# Side-chain changes in a minibinder against an EVE domain protein

The target was an EVE domain protein from Trifolieae.

Target sequence: MGKEVKRFLLKTEPSEWSWEDQEANGGISKWDGVKNKQAQKYLKSMSLNDLCFFYHSGPKSRRIVGVVSVVKEWYTDNDDDGAVDVKAVGEMRRVVDLKEMKHLKDFVLLKQPRLSVVPVPHVIWDTICDLGGGYHGDGNHESNPC

Starting binder: SLAYVMSLKRRAEKKLVKAKRFTEKGKKTRAEQHTNIITDALARLAREGQYRLVPMFGKQLIAILRAAAAQ

Modelled complex:
């Protein structure tokens, strides 16, 4: 039954795992290797169908490139740090660079730059989507994340 | 075309190197996912009727599949 869709941002080093890799892997991946305790807490708080910005965090790229959804809630495999599974929803129509987001007050991405799993308030999510012109697959009226 | 197939081969070889590096670092998930991408790319090449060039990759495809199964 429909709970409010929570929104997050997931950081990835594109030389390790890029949006292109996500798509090449059938659009789905296990999101593991999160060591920071606060980031793990956010990961554990995710529910099925929650939405995440896919953020490239590298020396040449600091930008939101797409949106994924949670398709498997937090789980562990023998002393792993835990994981969720995410599935590609679609690319941003325009990528949104970090520099375009620096004016967003109280955005955890800016306040805690070392966190790799970041909560995104609904107002900030909508603002970022406006900057990027939305994303492919955002046209479902009941679940329009912008 | 031969140029397209050779480009795909180079990209698959880079992915194999990357998957081996992740294995060495103990990053099992990344190694498996990058290996899966290689396997899918080679399977697509075979389905697209590039059968004359697939034997160039036949032993390598088998080796990739065996390495993935061993992980």
């Amino acid at each position: 039954m429909g709970k409010e869709v929570k929104r997050f941002l997931l950081k990835t080093e594109p030389s390790e795992w890029s949006w292109e890799d996500q798509e090449a892997n059938g659009g789905i991946s296990k999101w593991d290797g999160v060591k920071n305790k606060q980031a793990q807490k956010y990961l554990k708080s995710m529910s099925l169908n929650d939405l995440c910005f896919f953020y490239h965090s590298g020396p040449k790229s600091r930008r939101i490139v797409g949106v994924v959804s949670v398709v498997k809630e937090w789980y562990t495999d023998n002393d792993d740090d835990g994981a969720v599974d995410v599935k590609a929803v679609g690319e941003m129509r325009r990528v949104v660079d970090l520099k375009e987001m620096k004016h967003l007050k109280d955005f955890v991405l800016l306040k805690q730059p070392r966190l790799s799993v970041v909560p995104v308030p609904h107002v900030i999510w909508d603002t970022i989507c406006d900057l990027g012109g939305g994303y492919h697959g955002d046209g479902n009226h009941e679940s329009n994340p912008c | 075309s031969l140029a397209y197939v050779m480009s795909l081969k180079r990209r698959a070889e880079k992915k194999l190197v990357k998957a081996k590096r992740f294995t060495e670092k103990g990053k099992k998930t990344r190694a498996e996912q990058h290996t899966n991408i290689i396997t899918d790319a080679l399977a697509r090449l075979a389905r697209e009727g590039q059968y004359r060039l697939v034997p160039m990759f036949g032993k390598q495809l088998i080796a990739i599949l065996r390495a993935a199964a061993a992980q």

All structures and binding outcomes here were estimated by computation, and none was measured.

## R30Q and I37L

On binder helix 2, R30 rested against target W17, while I37 lay against target W17, D21, A24 and N25. Changing both to give R30Q/I37L was predicted to make binding far looser than in the starting design. No reliable bound arrangement emerged, and the loss could not be assigned to either change. The starting sequence remained the working design.

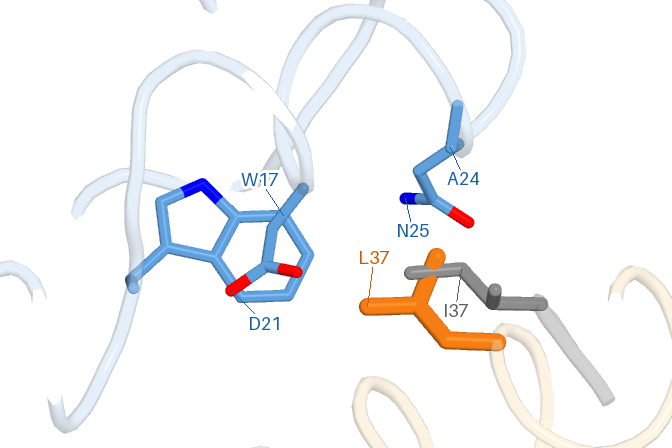
Binder change I37L beside target W17, D21, A24 and N25, with the old side chain gray, the new one orange and target residues blue. Each close-up shows one of several predicted models, with close polar atoms joined by dashes; the description keeps to bonds found in a majority of the models.

## F22A and N36R

Binder F22, on helix 1, leaned on target E16, and N36, on helix 2, only grazed target N25. The F22A/N36R mutant showed a large loss of predicted affinity and was dropped. Its placement was uncertain. Alanine may have left E16 uncovered, or the long arginine may have crowded the interface edge.

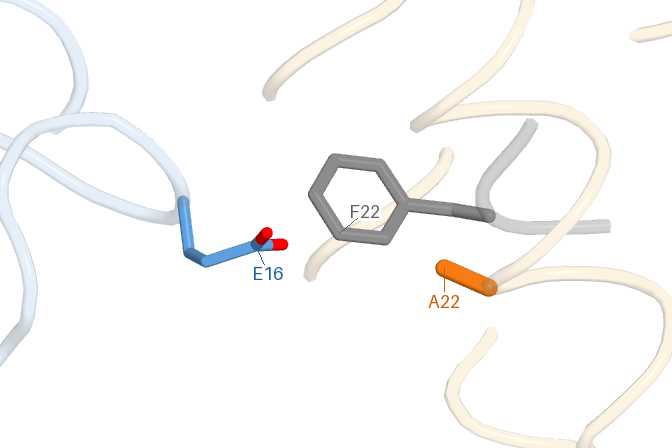
Binder change F22A near target E16.

## K27P and R30H

Binder loop residue K27 formed a salt bridge with target E16, and binder R30 touched target W17. With K27P and R30H, modelled binding was greatly diminished, so neither was kept. The complex could not be placed with confidence. Proline removes the charge and restricts the backbone, while histidine has less reach than arginine, so either could have contributed.

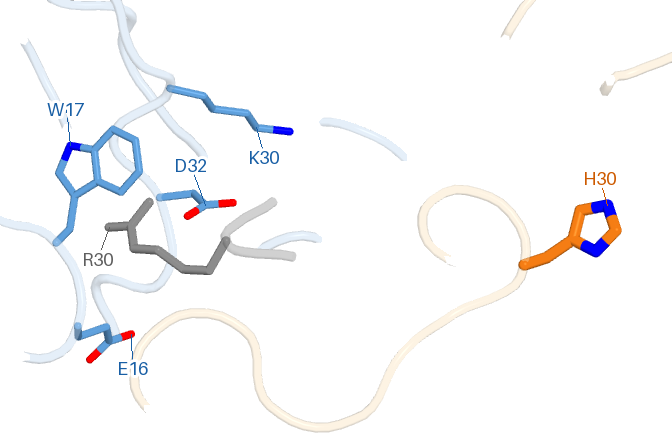
Binder change R30H, overlaid on the earlier design's pose, with target E16, W17, K30 and D32.

## F22H and H34K

Binder F22 contacted target E16, while H34, on helix 2, hydrogen-bonded to the E16 backbone and lay against target W17. In the F22H/H34K mutant, predicted recognition of the target was poorer, and the working design stood.

The binder shifted. Its H22 found no lasting partner, while K34 touched target W17 and made a salt bridge with target D21. Binder K27 traded target E16 for D85, and binder K15 and K18 lost their bonds to target D21 and S15. The new pairings apparently did not repay those losses.

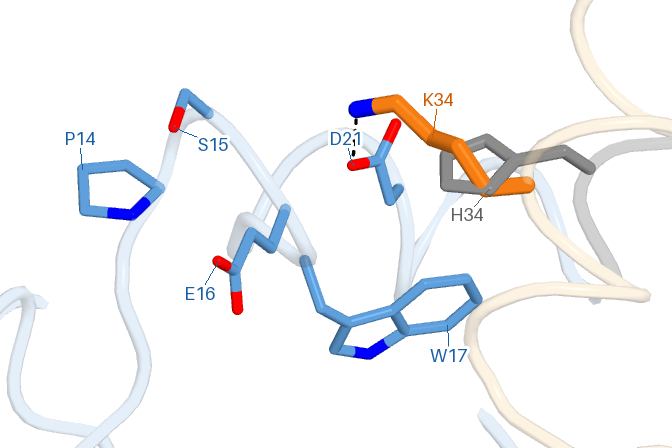
Binder change H34K among target P14, S15, E16, W17 and D21.

## R30N

This mutant changed only binder R30, the neighbor of target W17. R30N was predicted to bind far more loosely than the working design and was set aside. It gave no dependable complex. Arginine has a hydrocarbon stem that can lie against a tryptophan ring, a surface that short, polar asparagine may have failed to supply.

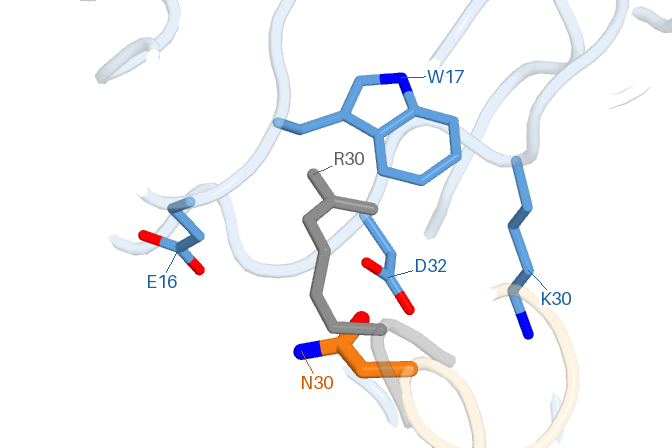
Binder change R30N, overlaid on the earlier design's pose, with target E16, W17, K30 and D32.

## H34K

Here binder H34, which met the target's E16 backbone and W17 ring, became lysine with F22 left in place. Predicted affinity fell sharply, and the change was discarded. Unlike F22H/H34K, this mutant found no convincing position. Flexible lysine seemed a poor substitute for a compact ring that both packed and hydrogen-bonded.

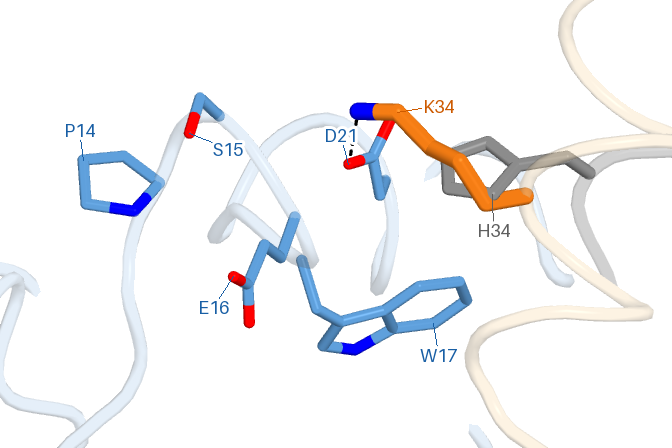
Binder change H34K with target P14, S15, E16, W17 and D21.

## K15S

Binder K15, on helix 1, formed a salt bridge with target D21. In mutant K15S, modelled target binding was greatly enhanced, and it became the working design.

The serine hardly reached D21, but other helix 1 contacts changed. Binder R11 settled against target A24, binder K14 paired with target E20, and binder K18 moved its backbone hydrogen bond from target S15 to P14. Removing the long lysine probably let the helix seat better, which outweighed the lost salt bridge.

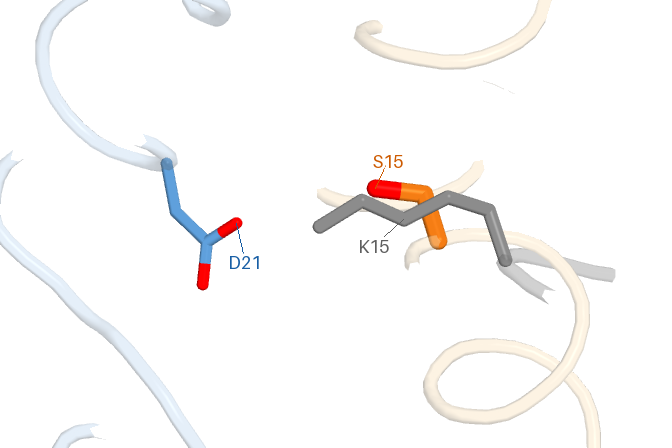
Binder change K15S near target D21.

## Q33R

Binder Q33, on helix 2, lay against target W17 and S29 and hydrogen-bonded to the backbone of target K30. In the Q33R mutant, computed recognition was far poorer than with K15S alone, so glutamine stayed. No trustworthy complex formed. Arginine may have been too long to reproduce the amide's fit.

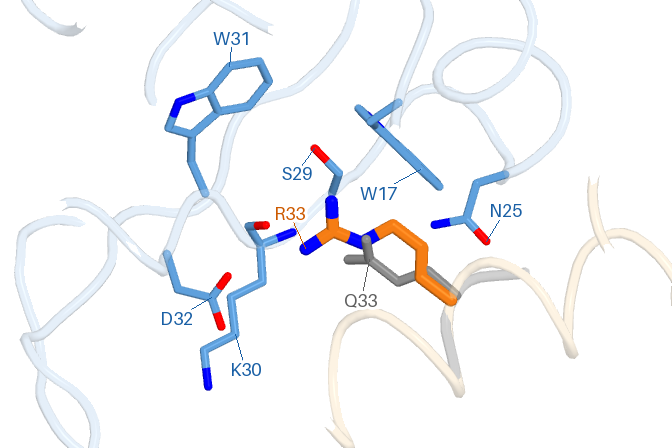
Binder change Q33R, overlaid on the earlier design's pose, with target W17, N25, S29, K30, W31 and D32.

## T29E

Binder T29, early in helix 2, touched target K30 and D32 and hydrogen-bonded to D32. T29E was expected to loosen binding greatly and was not retained. The binder's position became uncertain. Replacing a small hydroxyl-bearing side chain with a longer, negative one plausibly turned a hydrogen bond with the aspartate into repulsion.

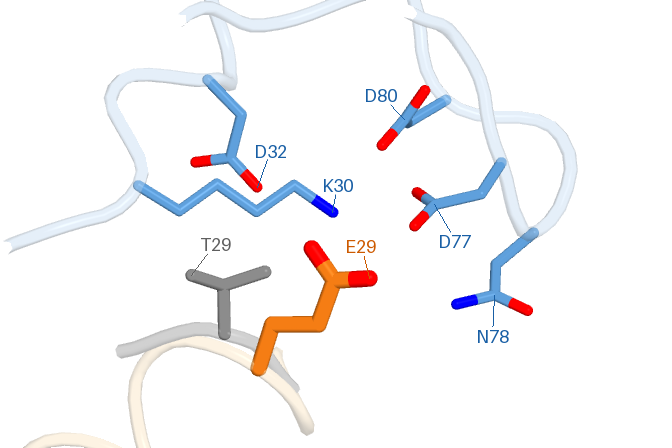
Binder change T29E, overlaid on the earlier design's pose, with target K30, D32, D77, N78 and D80.

## I37E

Binder I37 covered the patch formed by target W17, D21, A24 and N25. I37E brought a large loss of predicted affinity, leaving the working design unchanged. No credible docking remained. Glutamate would put a charge against the tryptophan and alanine, close to the like charge of D21, which probably explained the loss.

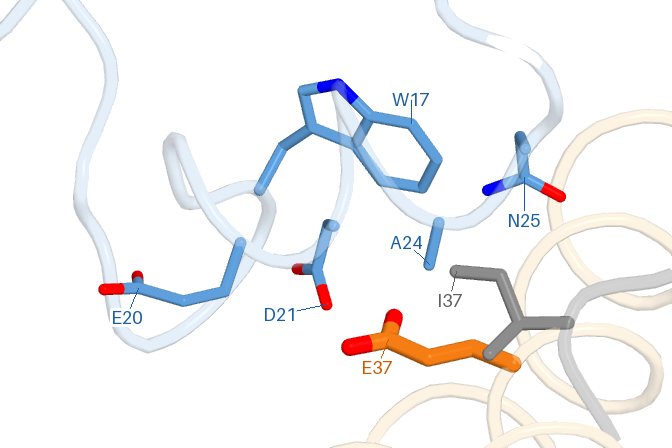
Binder change I37E against target W17, E20, D21, A24 and N25.

## R10L

Binder R10, on helix 1, had no persistent contact with the target. In mutant R10L, modelled binding was greatly diminished, and arginine was kept. The complex was no longer reliably placed, a result the contacts did not explain.

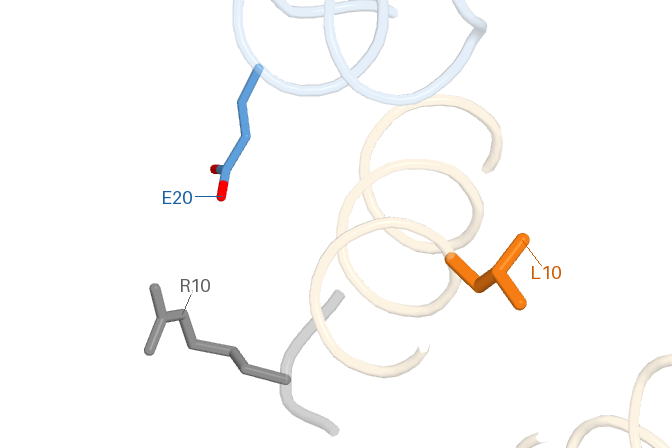
Binder change R10L, overlaid on the earlier design's pose, with target E20.

## H34F

In the working design, binder H34 touched target W17 and D21 and hydrogen-bonded to the target E16 backbone. In the H34F mutant, predicted recognition was poorer, so histidine stayed.

Phenylalanine kept the packing but could not make the hydrogen bond. Also lost were the salt bridge from binder K14 to target E20, the packing of binder T29 on target D32, and a hydrogen bond from binder R30 to the target K30 backbone. A ring alone seemed insufficient without histidine's polar nitrogen.

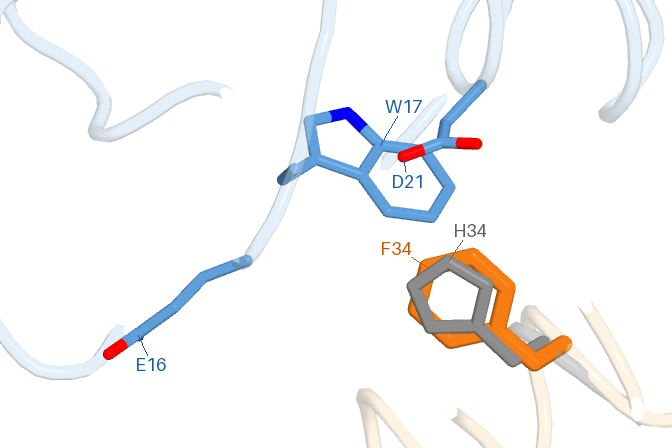
Binder change H34F with target E16, W17 and D21.

## F22L and G58S

Binder F22 rested on target E16, whereas G58, on helix 3, made no regular target contact. The F22L/G58S mutant was predicted to bind more tightly than the working design, and both changes were carried forward alongside K15S.

Leucine still touched E16, and binder K27 now packed against that glutamate too. Serine stayed clear of the target. The smaller leucine may have made room for K27, or serine may have steadied its helix, but neither change was tried alone.

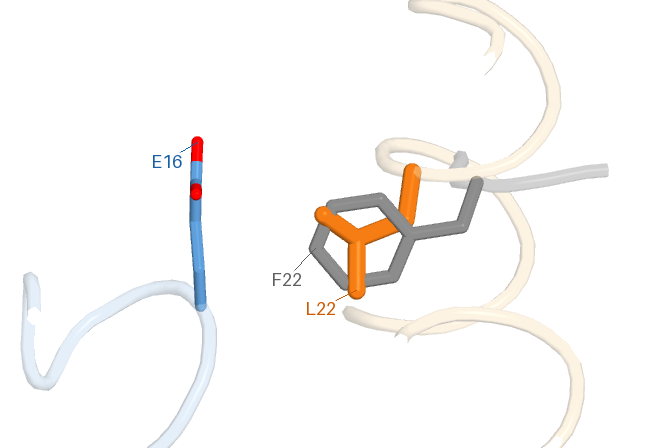
Binder change F22L near target E16.

## T29V and Q33L

Binder T29 hydrogen-bonded to target D32, and binder Q33 to the target K30 backbone, each while packing against its neighbors. The nonpolar pair T29V/Q33L lowered predicted affinity and was not adopted.

Valine still touched target K30 and D32, but leucine retained only target W17. Both hydrogen bonds disappeared, and a new salt bridge from binder R30 to target D32 evidently did not compensate. Polar groups probably mattered here, though the individual effects were unresolved.

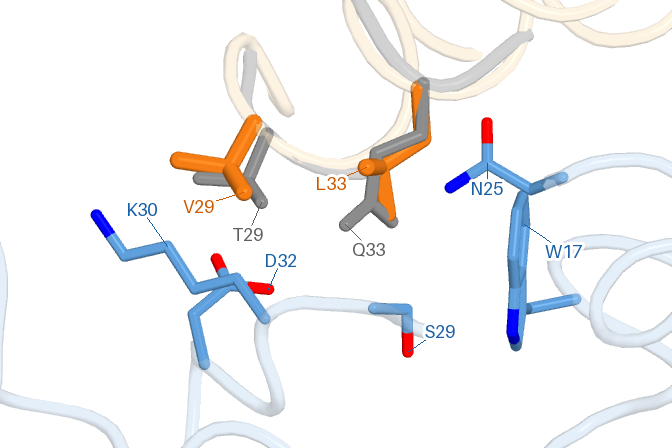
Binder changes Q33L and T29V with target W17, N25, S29, K30 and D32.

## H34A and I37L

Binder H34 and I37 both lay against target W17 and D21, with H34 also bonding to the target E16 backbone. In mutant H34A/I37L, computed binding was greatly diminished, and both changes were dropped. No well-defined complex remained. Losing the histidine ring could have sufficed, so leucine's own effect stayed unknown.

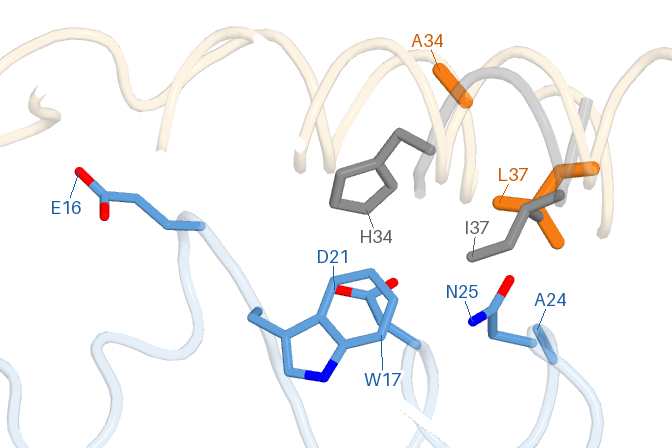
Binder changes I37L and H34A, overlaid on the earlier design's pose, with target E16, W17, D21, A24 and N25.

## R30I

Binder R30 lay against target W17 and hydrogen-bonded to the target K30 backbone. In the R30I mutant, predicted recognition was essentially intact, and without a gain the working design kept arginine.

Isoleucine lost the hydrogen bond but still packed on W17. Set against R30N, this suggested that nonpolar contact mattered more than charge here, although the two were tested in different backgrounds.

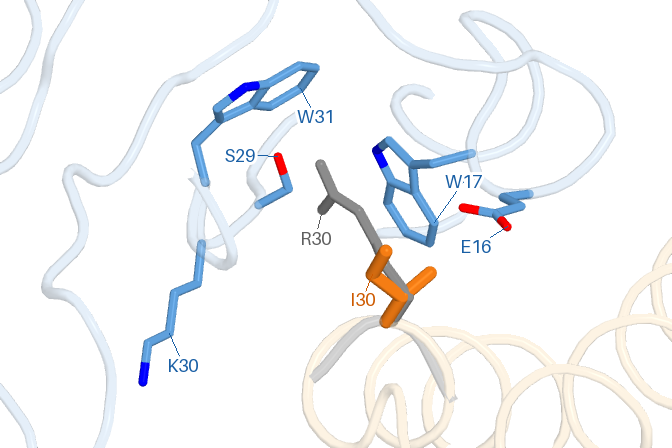
Binder change R30I with target E16, W17, S29, K30 and W31.

## What the target wanted from a binder

The best design carried K15S, F22L and G58S. It had a confidently modelled interface and was predicted to bind far better than the starting design.

Final binder: SLAYVMSLKRRAEKSLVKAKRLTEKGKKTRAEQHTNIITDALARLAREGQYRLVPMFSKQLIAILRAAAAQ

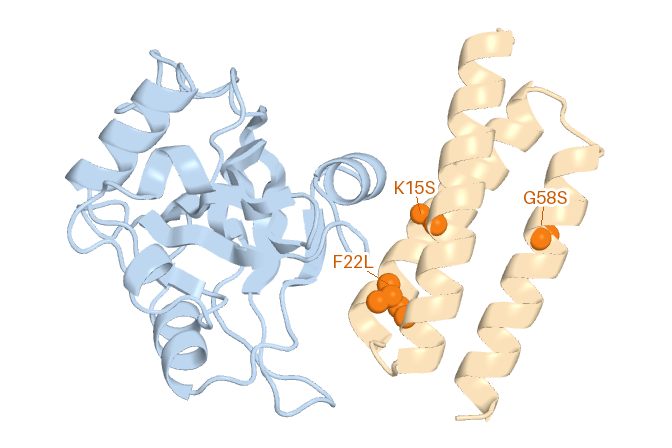
The final complex, with the target pale blue, the binder pale orange and side chains that differ from the start as orange spheres.

On binder helix 2, the predictions favored surrounding target W17 with hydrophobic I37, the nonpolar surface of arginine or isoleucine at 30, and Q33 and H34, which also hydrogen-bonded to the target backbone. Binder T29 added a small hydrogen-bonding partner for target D32.

On helix 1, they favored small serine over lysine at 15, and leucine at 22 when accompanied by S58. In the final model, binder lysines met the target's acids: K14 paired with E20, K18 with D21, and K25 and K27 with E16.

The predictions argued against acids at binder positions 29 and 37, asparagine at 30, arginine at 33, lysine or phenylalanine at 34, and making 29 and 33 nonpolar together. They also favored keeping binder R10, despite its lack of a stable target contact.